# Fitting an antibody Fv to a Bacillota flagellar protein

An aspartate sits where a loop of the target turns into a strand, with a lysine-flanked loop nearby. This site belongs to a flagellar protein from Bacillota, and the binder is an antibody Fv.

Target sequence: MLHQQAQKQQGVKLSAHAQKRLQQRDIVLGEADMAKINKAVQQAADKGAKDSLLLYGDMALIASVKNKTVVTAMDGQSMKDHVFTNIDSAVVIK

Starting Fv: VH: QVQLLESGAELARPGASVKLSCKASGYDFALFALQWVRQRPGQGLEWIGAILPIVDNIRYSQKFKGKATLTADTSSSTASMQLSSLASEDSAVYYCARILERTSYWGQGTSVTVSS VL: DIQMTQSPSSLSASLGGKVTITCKANQDISDDLAWYQHKPGKGPRLLIYYASNLKSGISSRFSGSGSGRDYSFSISNLEPEDAATYYCLQRYSYPRTFGGGTKLEIK

Folding the sequences together gives this model.
Amino acid sequence: MLHQQAQKQQGVKLSAHAQKRLQQRDIVLGEADMAKINKAVQQAADKGAKDSLLLYGDMALIASVKNKTVVTAMDGQSMKDHVFTNIDSAVVIK
Amino acid sequence: QVQLLESGAELARPGASVKLSCKASGYDFALFALQWVRQRPGQGLEWIGAILPIVDNIRYSQKFKGKATLTADTSSSTASMQLSSLASEDSAVYYCARILERTSYWGQGTSVTVSS
Amino acid sequence: DIQMTQSPSSLSASLGGKVTITCKANQDISDDLAWYQHKPGKGPRLLIYYASNLKSGISSRFSGSGSGRDYSFSISNLEPEDAATYYCLQRYSYPRTFGGGTKLEIK
Repeated sequence: MLHQQAQKQQGVKLSAHAQKRLQQRDIVLGEADMAKINKAVQQAADKGAKDSLLLYGDMALIASVKNKTVVTAMDGQSMKDHVFTNIDSAVVIK
Repeated sequence: QVQLLESGAELARPGASVKLSCKASGYDFALFALQWVRQRPGQGLEWIGAILPIVDNIRYSQKFKGKATLTADTSSSTASMQLSSLASEDSAVYYCARILERTSYWGQGTSVTVSS
Repeated sequence: DIQMTQSPSSLSASLGGKVTITCKANQDISDDLAWYQHKPGKGPRLLIYYASNLKSGISSRFSGSGSGRDYSFSISNLEPEDAATYYCLQRYSYPRTFGGGTKLEIK
């Protein structure tokens, strides 16, 4: 309840696909996680990025900056071999 | 201020290889894809490929697979493109660029001349 | 690869006039199209992004429109410095693809 309300107010959404990928990894993003993700998307937007790779610990998120949406999530170790068809930038989330 | 400084003009023989470099400054080099574009004499712009240095993720245009090899050295903030098996049709001006949605920064271009 | 068909390949126009250049994609590119100005000896200059947005610092004489597969670019009140080659670039997917270019001469 509260997390969904905070997410709507902050604007960055998780796509259904991203939610499924996170659930498959038993990952729950709390309010603090979403705040960091929102800041990262804003940093990418300020630099004029379209689609950004968010490096968050050992996890990678692909975000549509324009749509303020996390499109998918993946294991950070497989990122080099992954085909990133539209990614023009990255943000490291600490 | 974002700047991309490309290496100097190259003169090469057919069959040789050259390595072009692009030194970036004014931004965090590892976090942004660096792209390569060429223009042959009398022709339009052709997109070659891109590298995102932080994860060493590389994409090529189909035409340039096997011709171009992209690398990046984050310690020197330098992207490189090796062109192999040079032929006369590879004579062109080659640009490096940081192409984002709302901004675009380009190097000054490197002339490559392939002559027998 | 996405193919971009740009028309015309060249045109000549008078000072103070208006010109329009078109690009057609072979698939929907969701407005992710940029317009660039390219002069000899310089790197291309971004004018319009996301089909219709004027880049900061670029004259409002430049405009862009379109959607789906069909895009247009216009320059009004032509000035001598507008003589250049203009390119569309789709940024919807890799590999990126330029249109064939339009050489504009000011007579």

Numbering runs sequentially along each chain, without an antibody numbering scheme. All structures and changes in binding here are computed, not measured. Each mutant is made from, and compared with, the best design so far, called the baseline.

## The CDR3 loops and heavy CDR1

The predicted effect on affinity of heavy Glu101→Gln with light Tyr94→Phe is detrimental. In the baseline, Glu101 pairs backbones with target Gly48 and rests against Lys50. Tyr94 lies on target Thr85 and Asn86 and hydrogen bonds to the Ile87 backbone. Removing its hydroxyl could cost that bond, but the mutant has no reliable pose to check.

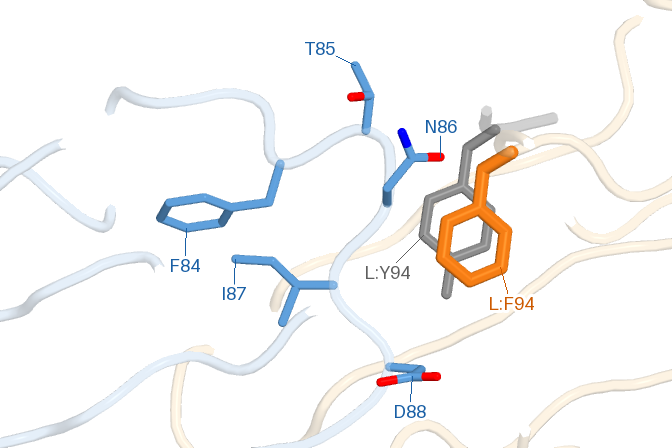
Light Tyr94→Phe beside target Phe84 through Asp88, with the old side chain gray, the new one orange and target residues blue. These views use one predicted model apiece and draw its polar contacts as dashes; the text counts only contacts that most of the models share.

Think of heavy Leu100→Gln plus heavy Glu101→Ser as a predicted downgrade. Gln100 replaces packing on target Asp88 with a hydrogen bond, and Ser101 adds bonds to the target backbone at Gly48 and Ala49. However, heavy Asp56 loses its salt bridge to target Lys80. New hydrogen bonds may not repay the cost of stripping water from polar groups.

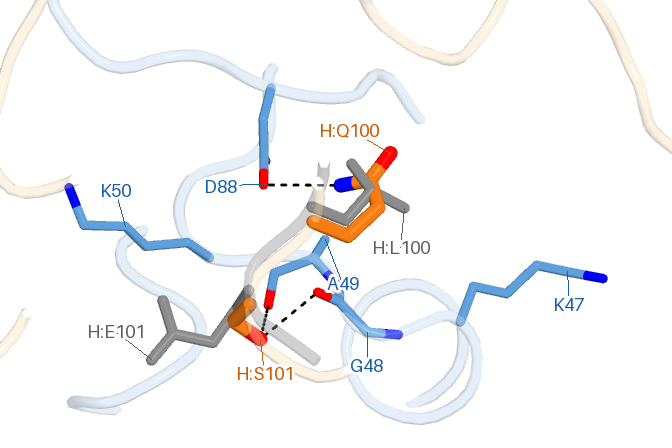
Heavy Leu100→Gln and Glu101→Ser beside target Lys47 through Lys50 and Asp88.

There is reason to expect that heavy Leu31→Tyr, Phe32→Pro and Arg59→Lys together make binding much weaker. Leu31 pairs backbones with target Ala90, Phe32 sits against target Lys47 and Ser89, and Arg59 only grazes the target. No dependable pose emerges. Proline could distort CDR1 where it meets the target strand, though its effect is not isolated.

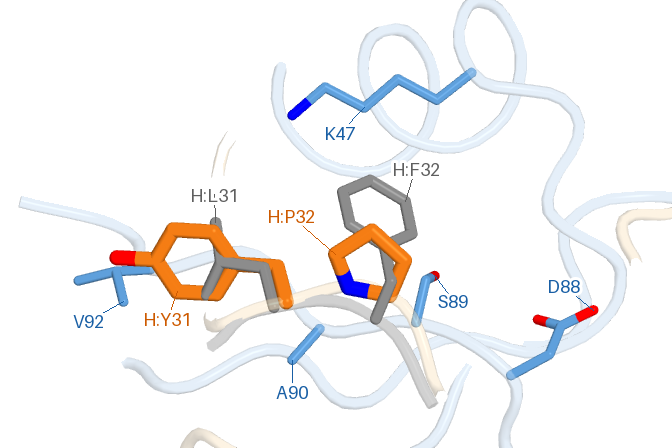
Heavy Leu31→Tyr and Phe32→Pro near target Lys47, Ser89 and Ala90.

Heavy Arg102→Phe with light Tyr92→Asp is expected to raise affinity. Phe102 gives up arginine's backbone bond to target Gly48 but packs against both Lys47 and Gly48. Asp92 keeps a backbone bond to target Asn86 and loses the one to Lys50, while heavy Asp56 lets go of target Lys80. Both substitutions make the binder less positive, which plausibly suits these lysines, and both enter the baseline.

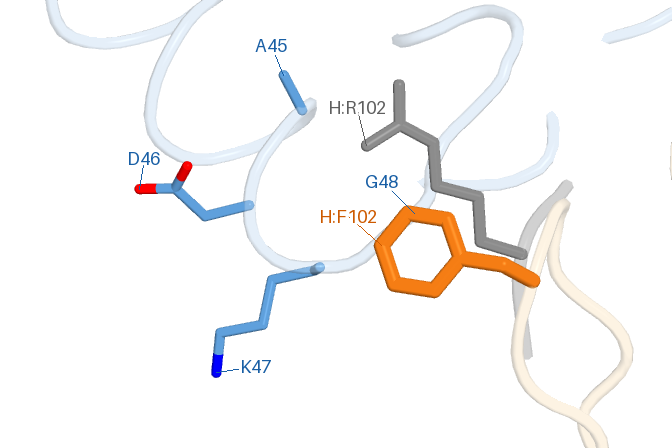
Heavy Arg102→Phe beside target Ala45 through Gly48.

## Around the target's Phe84 loop and adjoining strand

For the mutant with heavy Leu52→Gly and light Tyr94→Ser, predicted affinity falls far below the baseline. Leu52 normally leans on target Ser89, and Tyr94 covers the loop just before it. Shrinking both probably removes too much contact surface, although the pose is too uncertain to show it.

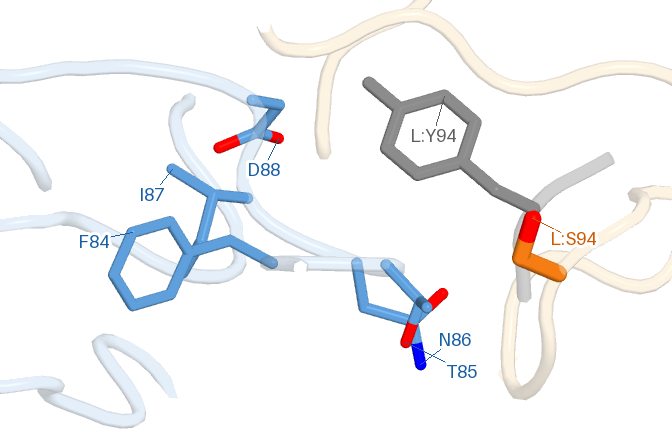
Light Tyr94→Ser beside target Phe84 through Asp88.

Given heavy Ala33→Lys, Ile54→Phe and Asn57→Thr, predicted binding drops sharply. The original residues touch target Asp88, Leu55 and Phe84, respectively, and the mutant finds no convincing pose. Lysine looks like a natural partner for Asp88, but position 33 meets that residue backbone to backbone, so a long side chain may not fit.

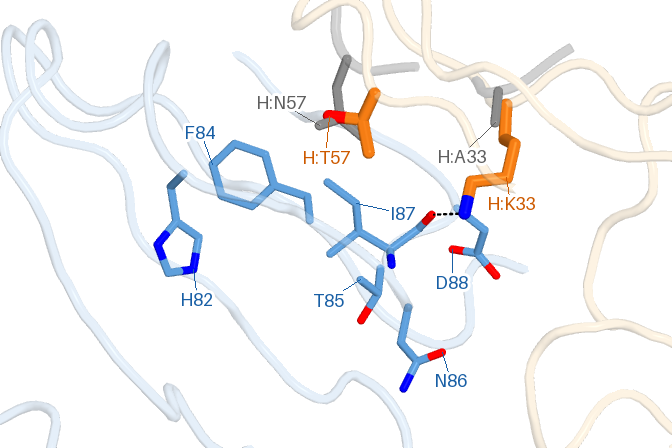
Heavy Ala33→Lys and Asn57→Thr near target His82, Phe84 and Asp88.

The computed effect of heavy Leu31→Ile with heavy Leu52→Trp is strongly detrimental. The leucines lie against the target strand at Ala90 and Ser89, and no trustworthy pose survives their replacement. Branching near the backbone at 31 or bulk at 52 could be responsible. Mutants that shrink or enlarge Leu52 both fare badly, hinting at a size preference.

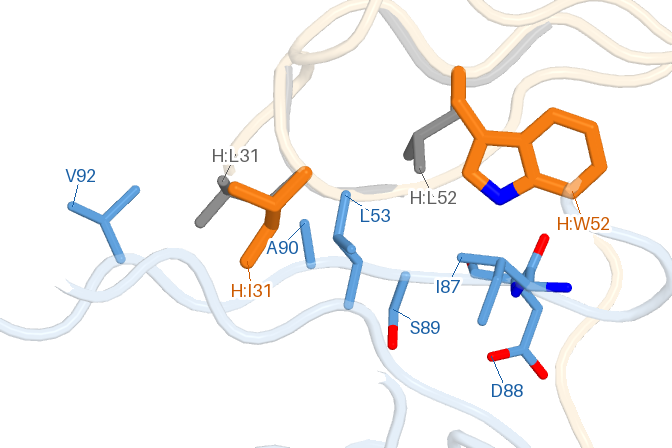
Heavy Leu31→Ile and Leu52→Trp, laid onto the earlier design's pose, near target Leu53, Ser89 and Ala90.

Count heavy Leu31→Glu with light Asp92→Ala as an expected downgrade. Glu31 retains the backbone bond to target Ala90 but no longer packs on it, suggesting that a carboxylate is a poor substitute on this nonpolar spot. Ala92 regains a backbone bond to target Lys50, while light Ser93 loses its bond to target Asn86.

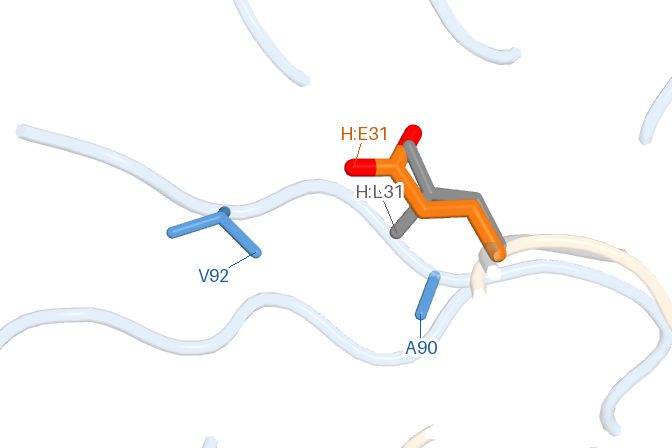
Heavy Leu31→Glu near target Ala90 and Val92.

Heavy Phe32→Trp with heavy Ala33→Gly should, by prediction, make binding stronger. The larger ring keeps target Lys47 and Ser89 and also reaches Ala49. Gly33 stops packing on target Asp88 but preserves their backbone bond. Heavy Asn57 gains a bond to the target Phe84 backbone, while light Asp92 and Ser93 lose theirs to target Asn86. A big ring beside a minimal residue may fit more snugly, and the pair is carried forward.

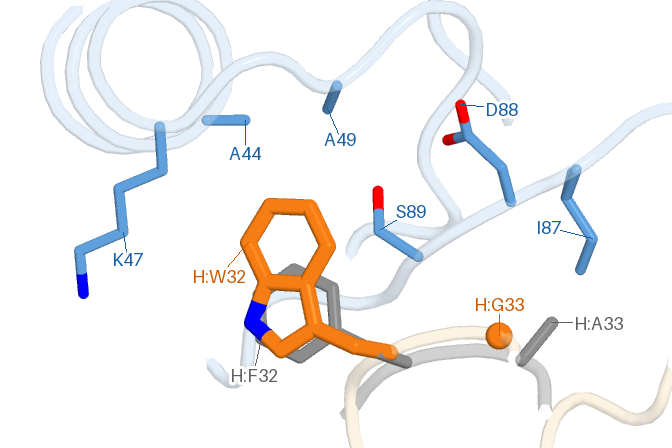
Heavy Phe32→Trp and Ala33→Gly near target Lys47, Ala49, Asp88 and Ser89.

## The target's lysines and nonpolar patch

Heavy Trp32→Met with heavy Glu101→Asp is expected to lower affinity a great deal. Met32 still touches target Lys47 and Ser89 but misses Ala49. The shorter Asp101 keeps the backbone bond to target Gly48 but no longer reaches Lys50. These modest contact losses do not fully explain so large a drop.

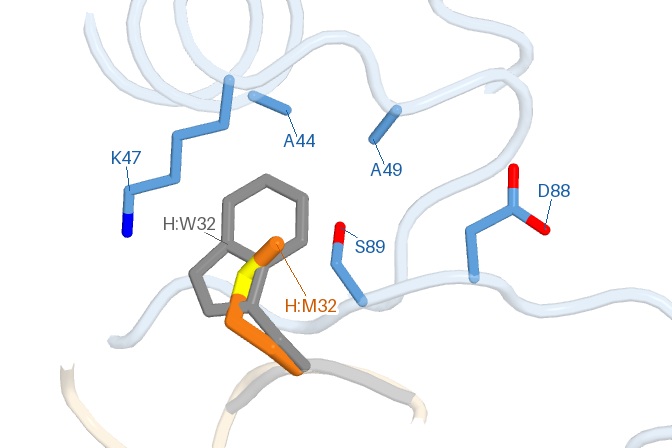
Heavy Trp32→Met near target Lys47, Ala49 and Ser89.

With heavy Glu101→Gln and light Ser30→Asp, modelled affinity roughly matches the baseline, which is retained. Gln101 holds target Gly48, loses Lys50 and removes a negative charge close to Asp88. Asp30 turns a glancing contact with target Lys66 into a salt bridge, so gains and losses may cancel. Since Gln101 is tolerated here, suspicion for the first mutant shifts toward light Phe94, though the backgrounds differ.

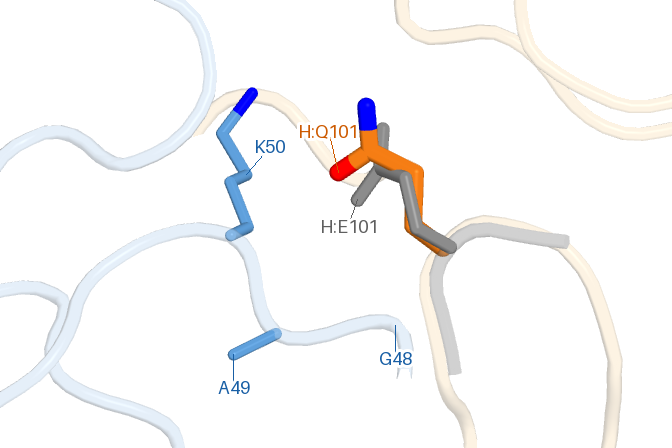
Heavy Glu101→Gln beside target Gly48, Ala49 and Lys50.

Given heavy Val55→Met and light Asn53→His, computed binding drops. Met55 adds target Met79 to valine's contacts with Leu53 and Phe84, but neighboring heavy Ile54 comes off target Leu55. Light position 53 makes no lasting contact either way. The longer methionine may unsettle the fit on this nonpolar patch.

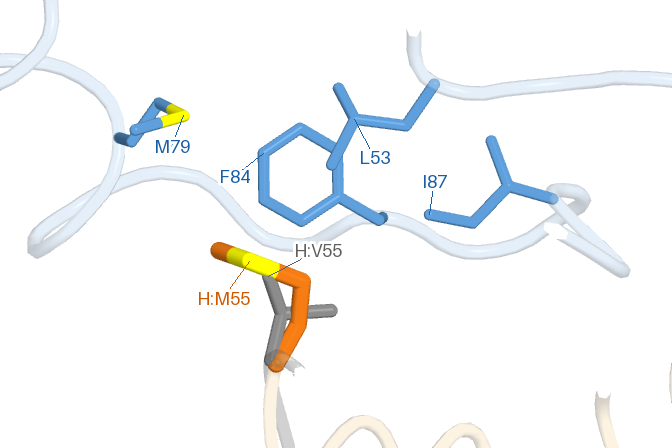
Heavy Val55→Met among target Leu53, Met79, Phe84 and Ile87.

From heavy Trp32→Val with light Arg96→Tyr, little effect on affinity is expected, and the baseline stands. Val32 largely gives up tryptophan's packing, and Tyr96 only brushes target Asp88, where arginine had no stable contact. Heavy Leu100 picks up target Lys47 and Asp88, and light Tyr94 bonds to the target Ile87 backbone, perhaps compensating. Tryptophan thus looks dispensable in this setting, which casts suspicion on Asp101 in the Met32 mutant.

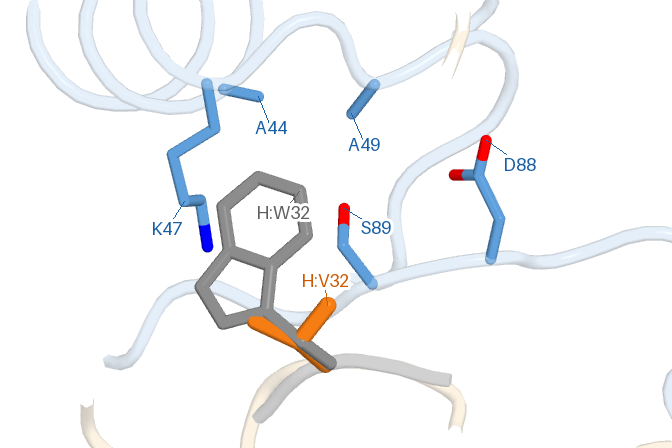
Heavy Trp32→Val near target Lys47, Ala49 and Ser89.

## The rim of the interface

Think of heavy Arg59→His, light Ser30→Asp and light Asp32→Thr as a predicted upgrade. Where arginine bonded to the target Thr85 backbone, His59 packs on Thr85 and bonds to the Phe84 backbone. Asp30, formerly a marginal serine, engages target Lys66 by salt bridge and backbone bond. Thr32 trades a salt bridge with target Lys50 for packing, and light Tyr94 regains its bond to target Ile87. All three join the baseline and share the credit, since Asp30 brought no net gain alongside Gln101.

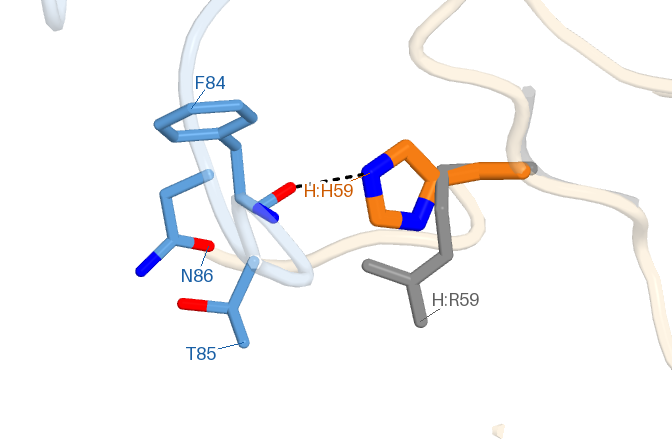
Heavy Arg59→His beside target Phe84, Thr85 and Asn86.

There is reason to expect that heavy Thr103→Gly with light Ser93→Phe weakens binding. Gly103 loses a faint contact with target Lys47, and Phe93 hardly meets target Asn86, just like the serine. The cost seems indirect: light Arg91 loses its salt bridge to target Asp88, light Tyr94 loses its bond to target Ile87, and heavy Glu101 brings its negative charge near Asp88.

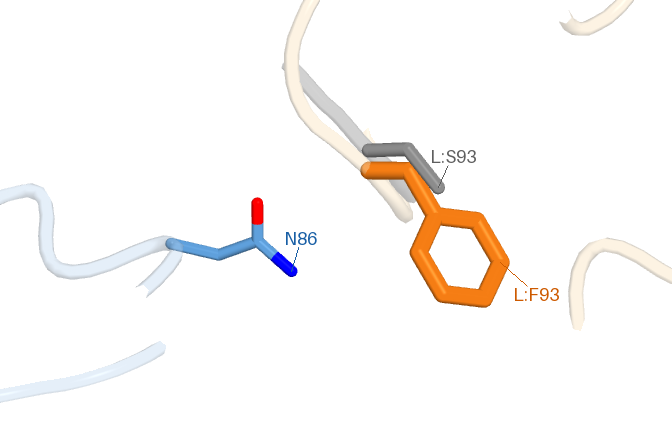
Light Ser93→Phe near target Asn86.

Heavy Asn57→Thr with light Tyr50→Thr is expected to lower affinity greatly. Thr57 still packs on target Phe84 but loses asparagine's bond to its backbone, and Thr50 loses the ring's contact with target Lys66. Both replacements are probably too short. Each mutant containing Thr57 fares very poorly, though neither tests it alone.

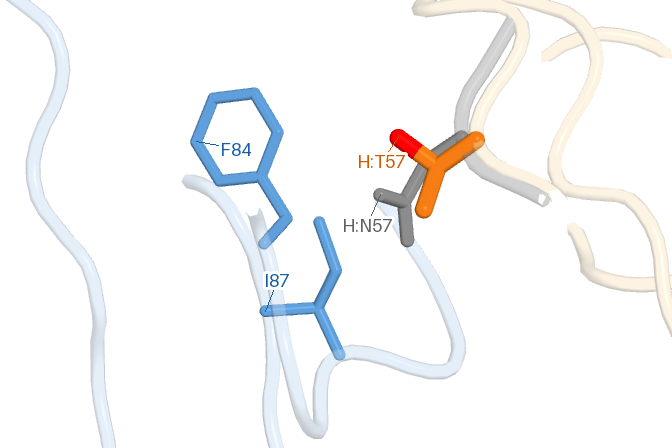
Heavy Asn57→Thr near target Phe84 and Ile87.

## What this target wants

The best design carries heavy Trp32, Gly33, His59 and Phe102 with light Asp30, Thr32 and Asp92. It is predicted to bind far better than the starting Fv, with a confidently modelled interface.

Final Fv: VH: QVQLLESGAELARPGASVKLSCKASGYDFALWGLQWVRQRPGQGLEWIGAILPIVDNIHYSQKFKGKATLTADTSSSTASMQLSSLASEDSAVYYCARILEFTSYWGQGTSVTVSS VL: DIQMTQSPSSLSASLGGKVTITCKANQDIDDTLAWYQHKPGKGPRLLIYYASNLKSGISSRFSGSGSGRDYSFSISNLEPEDAATYYCLQRDSYPRTFGGGTKLEIK

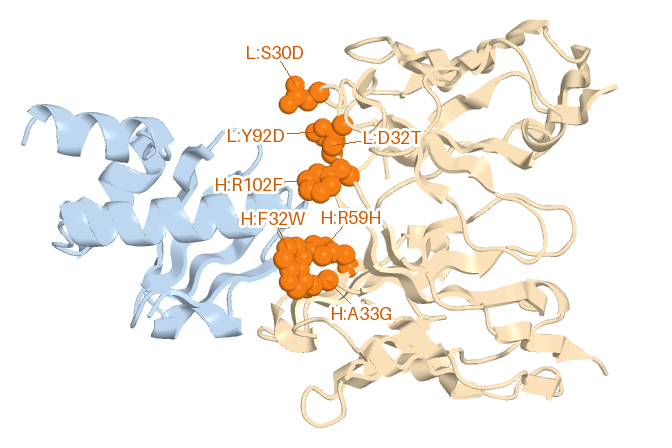
The final complex, with the target pale blue, the binder pale orange and side chains that differ from the start as orange spheres.

The predictions favor backbone pairing from heavy 31, 33 and 101 to target Ala90, Asp88 and Gly48, with leucine at 31, a tiny residue at 33 and glutamate or glutamine at 101. Aromatics at heavy 32 and 102 suit target Lys47 and its neighbors, although Val32 can be accommodated. Moderate aliphatic side chains at heavy 52, 54 and 55 cover target Ile87, Ser89, Leu55 and Leu53.

The target loop from Phe84 to Ile87 appears to want hydrogen bonds to its backbone, supplied by heavy Asn57, heavy His59 and light Tyr94. Light Arg91 balances target Asp88, while light Asp30 and Tyr50 hold target Lys66.

The predictions argue against proline at heavy 32, a long side chain at 33, resizing heavy Leu52, shortening heavy Asn57, altering the light-chain tyrosines at 50 and 94, and putting polar groups in place of heavy Leu31 or Leu100. Every substitution was tested alongside others, so these preferences for individual positions remain inferences.